Student: Which surface of the DUF7489 domain-containing protein from Catenulispora does this nanobody cover? The target sequence is: MFSLRRSHRNEAWEGMVVDKKRGMTDGSSMYFYLKVRVSDGSTKRVRVHRDLWKTLEDGDTVVKAAGAEPVKK
The starting binder is: EVQLVESGGGLVQPGGSLRLSCAASGGTFSNSLVGWFRQAPGKEREFVAAIFTGSGTTAYADSVKGRFTISADNSKNTAYLQMNSLKPEDTAVYYCAKLRAKGRDDWGQGTLVTVSS

Tutor: It covers a patch built mostly from strands, with some loop residues at its edge, counting residues sequentially along each chain as shown. On the target, Glu14 to Val18 runs through the patch, flanked by Arg37 to Gly41 and by Asp58 to Thr61. The surface is mixed: Met16 and Val18 are greasy, Glu14 and Asp58 are negative, and Arg37 is positive. The binder meets it with all three CDRs and two framework phenylalanines, Phe37 and Phe47. All of this, contacts and outcomes alike, comes from a structure prediction model; no assay has measured any of it.

Student: Let me take the edits one at a time, then. The first round is Phe52Pro, in the binder's CDR2. What happens?

Tutor: Phe52Pro is strongly disfavored by the calculation, so the starting design remains the best design so far. Phe52 lies against the target's Glu14, Gly15, Met16, Ser39 and Thr61, more residues than any other binder side chain reaches. With proline, the model finds no placement it trusts. A likely reason is that proline lacks the broad aromatic ring that covers this area.

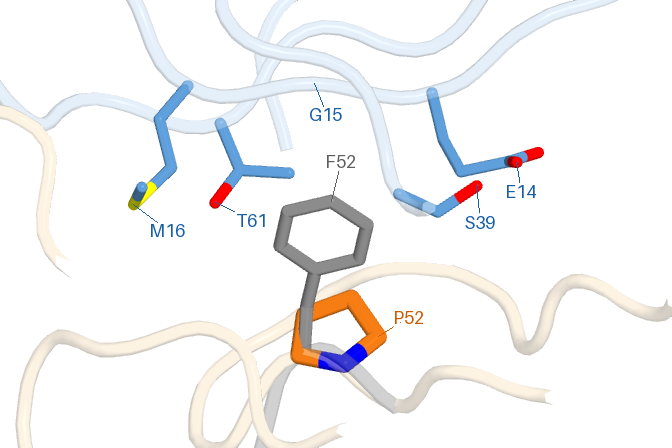
Phe52Pro laid onto the earlier design's pose, with the old side chain gray, the new one orange, and the target's Glu14, Gly15, Met16, Ser39 and Thr61 blue. Throughout, dashed lines are the polar contacts of just the one model drawn; some don't hold up in repeat predictions, and the text doesn't count them.

Student: Next is Leu99Ile, in CDR3. Does swapping one greasy side chain for its isomer matter?

Tutor: It does: there is a plain predicted gain, and Leu99Ile is carried forward in the new best design so far. Both side chains rest on the target's Arg37, so that contact alone doesn't explain the result. Elsewhere, the binder's Leu33 now also touches Arg37, and its Ser55 forms a hydrogen bond to Thr61. Perhaps isoleucine's branched shape suits the site better, since size and polarity hardly change.

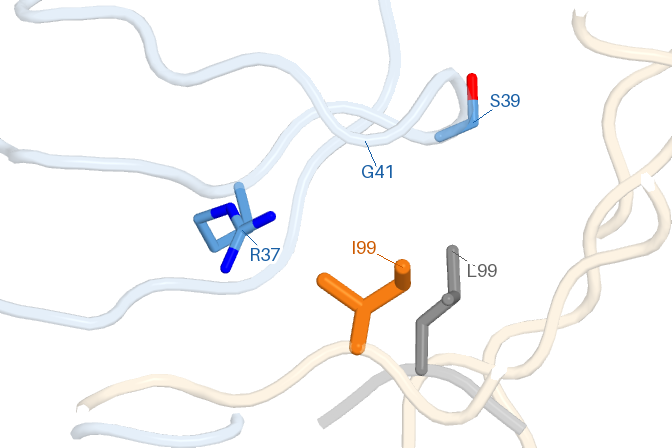
Leu99Ile in close-up, with the target's Arg37, Ser39 and Gly41.

Student: The third round stays in CDR3 with Asp105Ala. How does that one fare?

Tutor: Predicted affinity falls sharply, and the Leu99Ile design is kept. Asp105 makes a salt bridge with the target's Arg37. Alanine has no charge to offer, and the model no longer settles on a credible arrangement. Losing the charge pair is the probable cause.

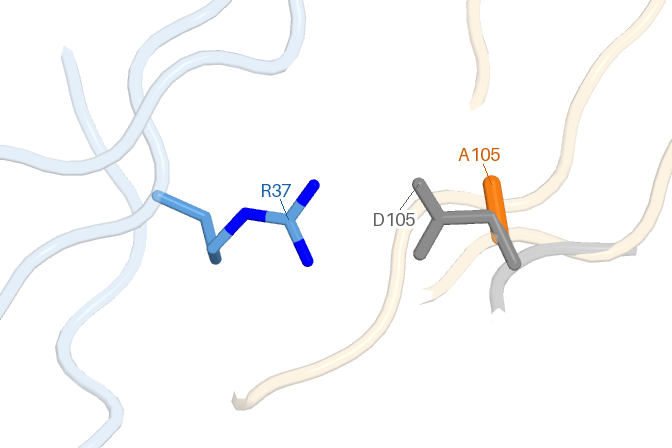
Asp105Ala laid onto the earlier design's pose, beside the target's Arg37.

Student: Now two edits together, Thr57Pro + Ala101Leu, one in CDR2 and one in CDR3. What is their joint effect?

Tutor: The predicted effect is negative, and large, so neither edit is kept. Before the change, the binder's Thr57 leans on Glu14 and its Ala101 on Val18. Afterwards neither residue has a position the model is sure of. Proline's rigidity might disturb the CDR2 loop, but the pair was tried only as a pair, so the blame can't be assigned.

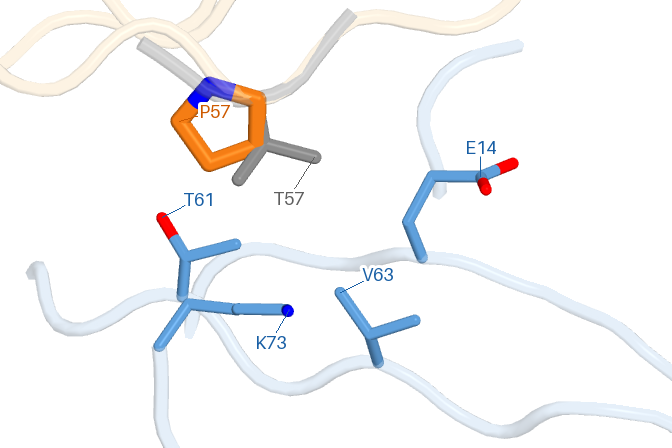
Thr57Pro laid onto the earlier design's pose, near the target's Glu14, Thr61, Val63 and Lys73.

Student: What about Ala59Gly, at the far end of CDR2? It removes just a methyl group.

Tutor: Small as it is, the edit is predicted to weaken binding a great deal, and the best design so far is unchanged. Ala59 sits against the target's Glu14, whereas Gly59 only grazes Ser39 and Asp40. The neighbors shift too: Phe37 lets go of Asp40, and Leu33 and Phe47 both leave Ser39. Ser55 picks up a hydrogen bond to Glu14, without rescuing the result. Glycine's flexibility may let this stretch drift.

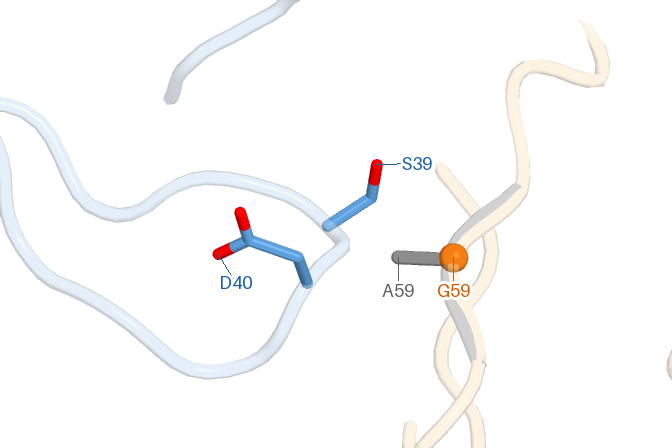
Ala59Gly with the old binder laid onto the new pose, near the target's Ser39 and Asp40.

Student: The sixth round goes the other way in size at that position: Thr58Val + Ala59Tyr. Is the outcome any different?

Tutor: No, this pair is also heavily disfavored by the calculation, and the Leu99Ile design stands. Thr58 has no steady contact with the target, and neither does Val58. Tyr59, by contrast, looks busy: its side chain hydrogen-bonds to the backbone of Glu14 and also touches Ser39. Yet Phe52 loses Met16 and Thr61, and Leu33 loses Arg37. Tyrosine's bulk may push the CDR2 contacts out of place, though the two edits aren't separated here.

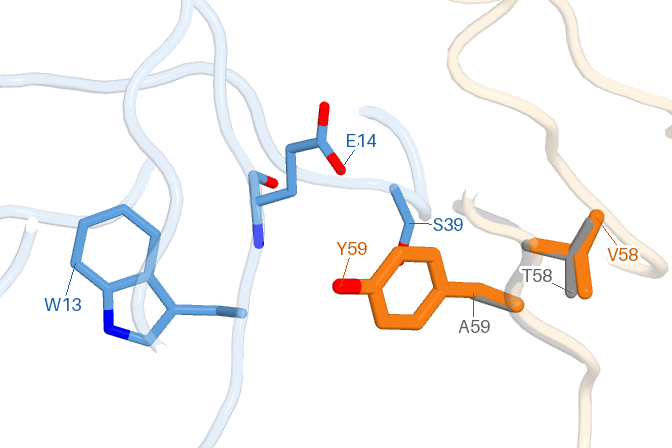
Thr58Val + Ala59Tyr with the old binder laid onto the new pose, near the target's Trp13, Glu14 and Ser39.

Student: Back to CDR3, with Arg100Gly + Ala101Met. How does this pair do?

Tutor: Predicted affinity rises plainly, and both edits join Leu99Ile in the new best design so far. Arg100 merely brushes the target's Arg37, while Gly100 makes a hydrogen bond to it through its backbone. Ala101 touches only Val18; Met101 reaches Met16, Val18 and Asp58. The longer, greasy methionine plausibly suits the nonpolar Met16 and Val18, but the gain belongs to the pair, because neither edit was tested alone.

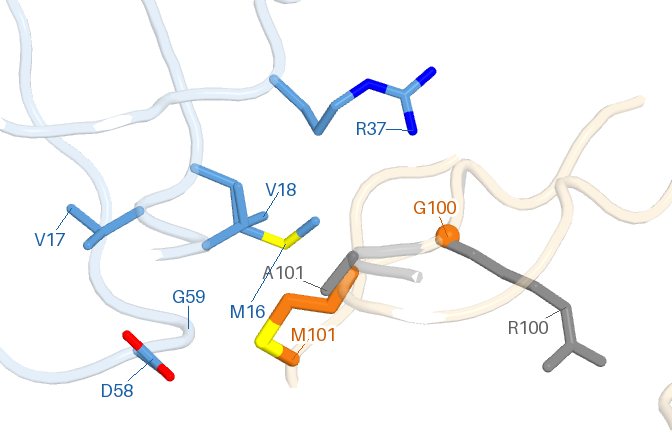
Arg100Gly + Ala101Met in close-up, with the target's Met16, Val17, Val18, Arg37, Asp58 and Gly59.

Student: The eighth round is Ala50Ser + Ile99Leu, which edits CDR2 and puts the original leucine back in CDR3. What does the model say?

Tutor: It shows a large predicted loss, so Ala50 and Ile99 both stay. Ser50 touches the target's Ser39 more weakly than Ala50 does, while Leu99 still rests on Arg37. Two other contacts go: Phe37 with Asp40, and the hydrogen bond from Ser55 to Thr61. The leucine result agrees with round two, but serine's added polarity could matter as well, and the pair can't tell us how much each contributes.

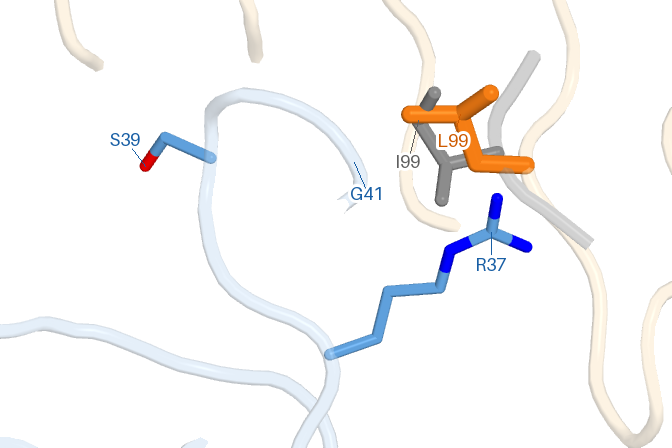
Ile99Leu, from the round pairing it with Ala50Ser, near the target's Arg37, Ser39 and Gly41.

Student: Round nine returns to CDR2 with Phe52His. Histidine is at least aromatic. Is that enough?

Tutor: Not according to the prediction, which is strongly negative; Phe52 is retained. Phenylalanine's contacts with Glu14, Gly15, Met16, Ser39 and Thr61 give way to an uncertain placement. Histidine keeps a ring, but a smaller and more polar one, which may be a poorer cover for this patch.

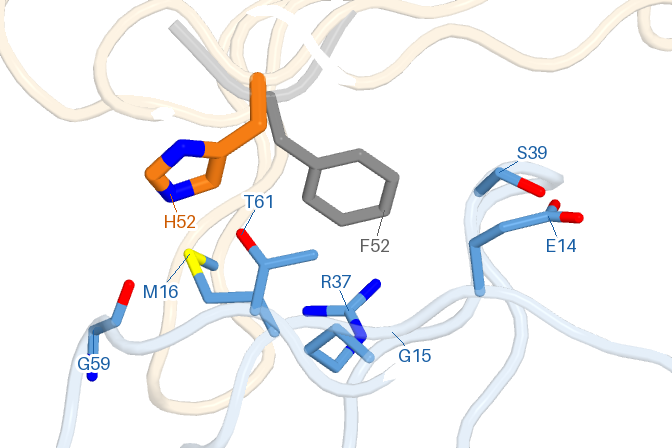
Phe52His laid onto the earlier design's pose, among the target's Glu14, Gly15, Met16, Arg37, Ser39, Gly59 and Thr61.

Student: And Ala59Ser? That is close to alanine in size.

Tutor: Even so, it is predicted to weaken binding markedly, and Ala59 remains. In the current best design, Ala59 only skims the target's Glu14 and Ser39, and with serine the model can't place the interface reliably. Contacts this light don't account for so large a drop. The added hydroxyl may be unwelcome, but that is a tentative reading.

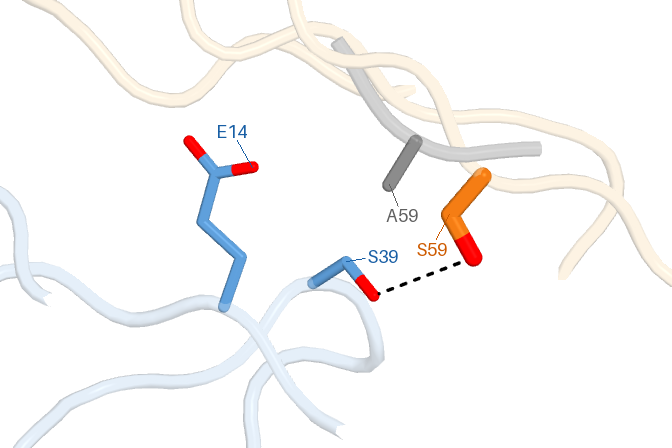
Ala59Ser in close-up, with the target's Glu14 and Ser39.

Student: The next edit is in CDR1: Leu33Thr. What does it do?

Tutor: Leu33Thr brings a steep predicted loss, and the best design so far keeps its leucine. Leu33 touches Met16, Arg37 and Ser39 on the target; Thr33 holds on to Arg37 alone, and the binder settles into a different pose. Threonine is smaller and more polar, so it probably makes a weaker partner for Met16.

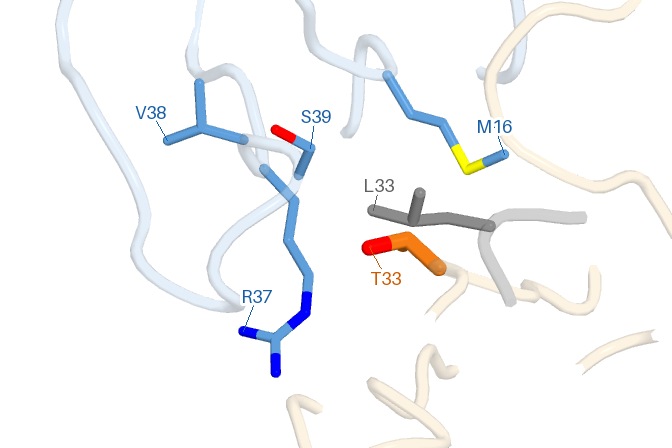
Leu33Thr in close-up, with the target's Met16, Arg37, Val38 and Ser39.

Student: Round twelve is Asp105Glu, in CDR3, which keeps the negative charge. Does that preserve the effect?

Tutor: It doesn't: the calculation disfavors it by a wide margin, and Asp105 stays. The aspartate's salt bridge with the target's Arg37 isn't recovered in any pose the model trusts. Since the charge is the same, the extra length of glutamate is the likely problem.

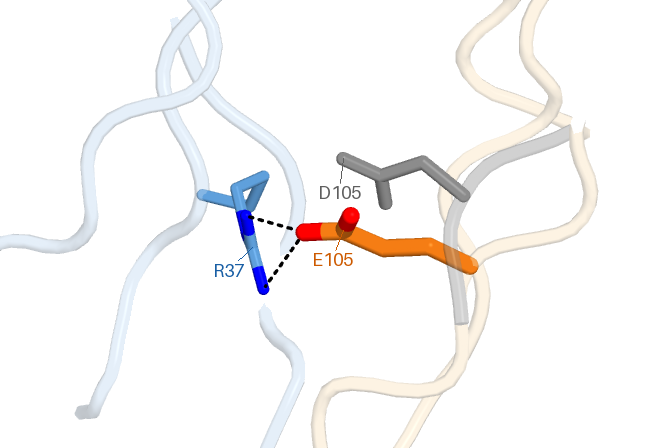
Asp105Glu in close-up, beside the target's Arg37.

Student: Then Asp105Asn keeps the size and drops the charge. How does it compare?

Tutor: Its predicted effect is just as clearly negative, so nothing is carried forward. Asparagine is almost the same shape as aspartate but neutral, so it can't form the salt bridge with Arg37, and no dependable pose appears. Charge seems to matter here as well as length.

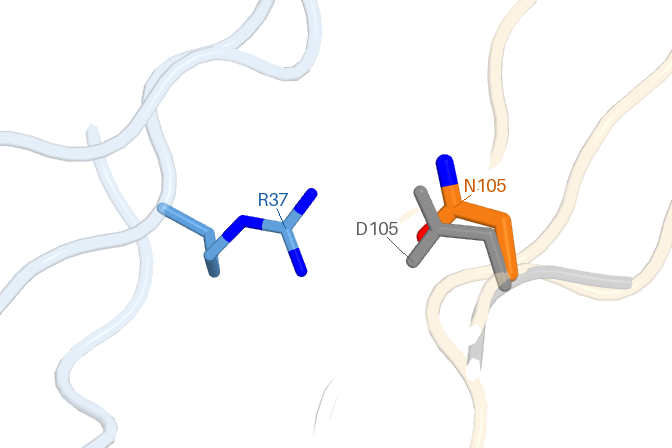
Asp105Asn laid onto the earlier design's pose, beside the target's Arg37.

Student: Phe52Tyr is the gentlest change yet at that CDR2 position, adding only a hydroxyl. What is the verdict?

Tutor: Another large predicted loss, and Phe52 holds its place. The ring is still there, yet the model has no firm position for Tyr52 against the residues Phe52 covers. The added polar group may find no good setting on this part of the target.

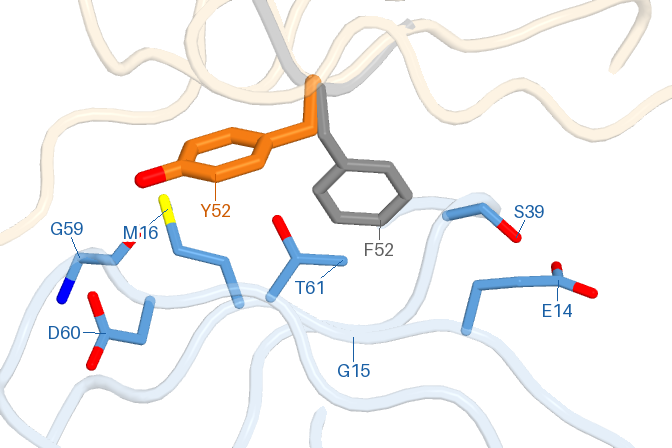
Phe52Tyr laid onto the earlier design's pose, among the target's Glu14, Gly15, Met16, Ser39, Gly59, Asp60 and Thr61.

Student: And Phe52Asn, at the same position?

Tutor: Predicted affinity again falls far below that of the best design so far, which is left as it was. Asparagine is small, polar and has no ring, so it presumably can't replace phenylalanine's broad nonpolar contact. The model gives it no trustworthy pose.

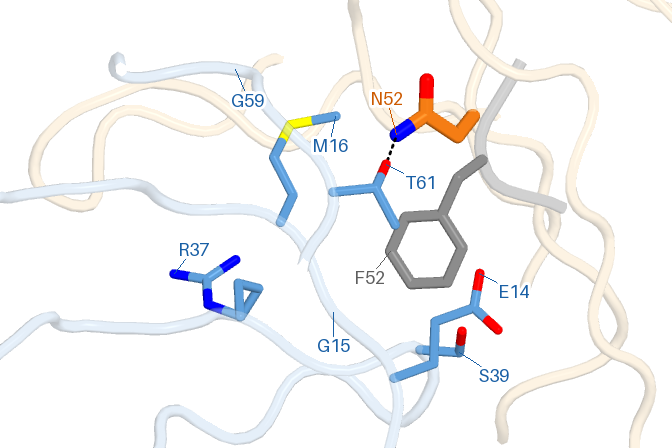
Phe52Asn in close-up, among the target's Glu14, Gly15, Met16, Arg37, Ser39, Gly59 and Thr61.

Student: The sixteenth round is Asn31Tyr, in CDR1. What happens there?

Tutor: Asn31Tyr is predicted to weaken binding severely, and it isn't adopted. Asn31 just grazes the target's Gly59, so the lost contact can't explain the size of the effect. Tyrosine's bulk may crowd this edge, but with no reliable pose that stays a guess.

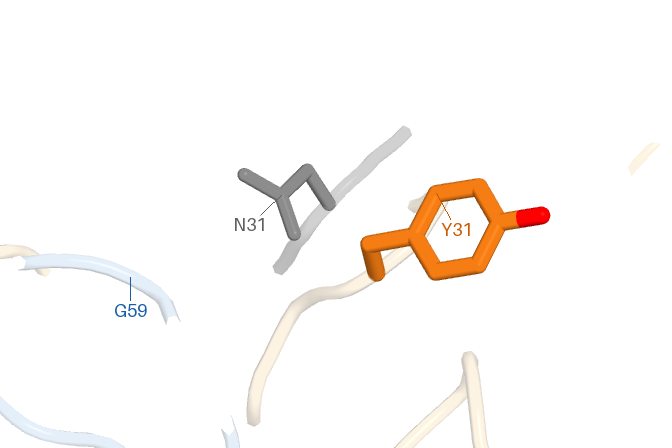
Asn31Tyr in close-up, near the target's Gly59.

Student: That was the last edit. Which design comes out on top?

Tutor: The one carrying Leu99Ile, Arg100Gly and Ala101Met. The calculation favors it by a large margin over the start, with moderate confidence in its interface. The overall best sequence is: EVQLVESGGGLVQPGGSLRLSCAASGGTFSNSLVGWFRQAPGKEREFVAAIFTGSGTTAYADSVKGRFTISADNSKNTAYLQMNSLKPEDTAVYYCAKIGMKGRDDWGQGTLVTVSS

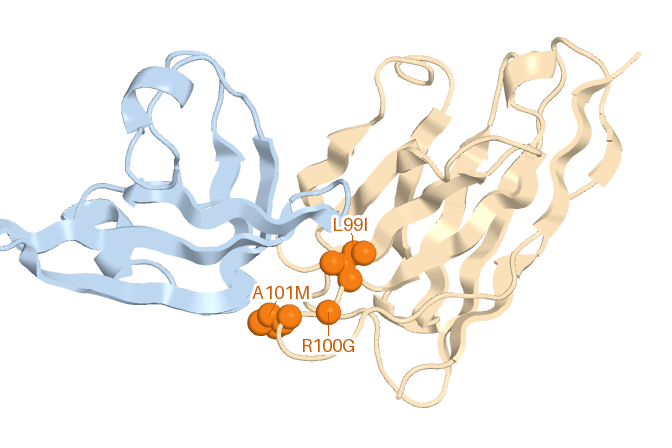
The whole final complex, target pale blue and binder pale orange, with the side chains that differ from the start as orange spheres.

Student: So what does this target want from a binder?

Tutor: The predictions favor a greasy center with one well-placed negative charge. At position 52 they favor phenylalanine, a nonpolar aromatic ring over Glu14, Gly15, Met16, Ser39 and Thr61; proline, histidine, tyrosine and asparagine all do far worse. At 105 they favor aspartate facing Arg37, where both charge and length seem to count, since alanine, glutamate and asparagine all fail.

Leucine suits position 33, beside Met16, better than threonine does. At 99, next to Arg37, isoleucine is preferred to leucine, as the single edit shows. Glycine at 100 with methionine at 101 helps as a pair, the methionine lying along Met16 and Val18.

Position 59 is best left as alanine: glycine and serine each fail there, and so does tyrosine alongside Thr58Val, though the contacts don't fully say why. Tyrosine at 31 is also best avoided. Proline at 57 and serine at 50 appear only in losing pairs, so the case against them is weaker. Whether any of these designs really binds is still unknown.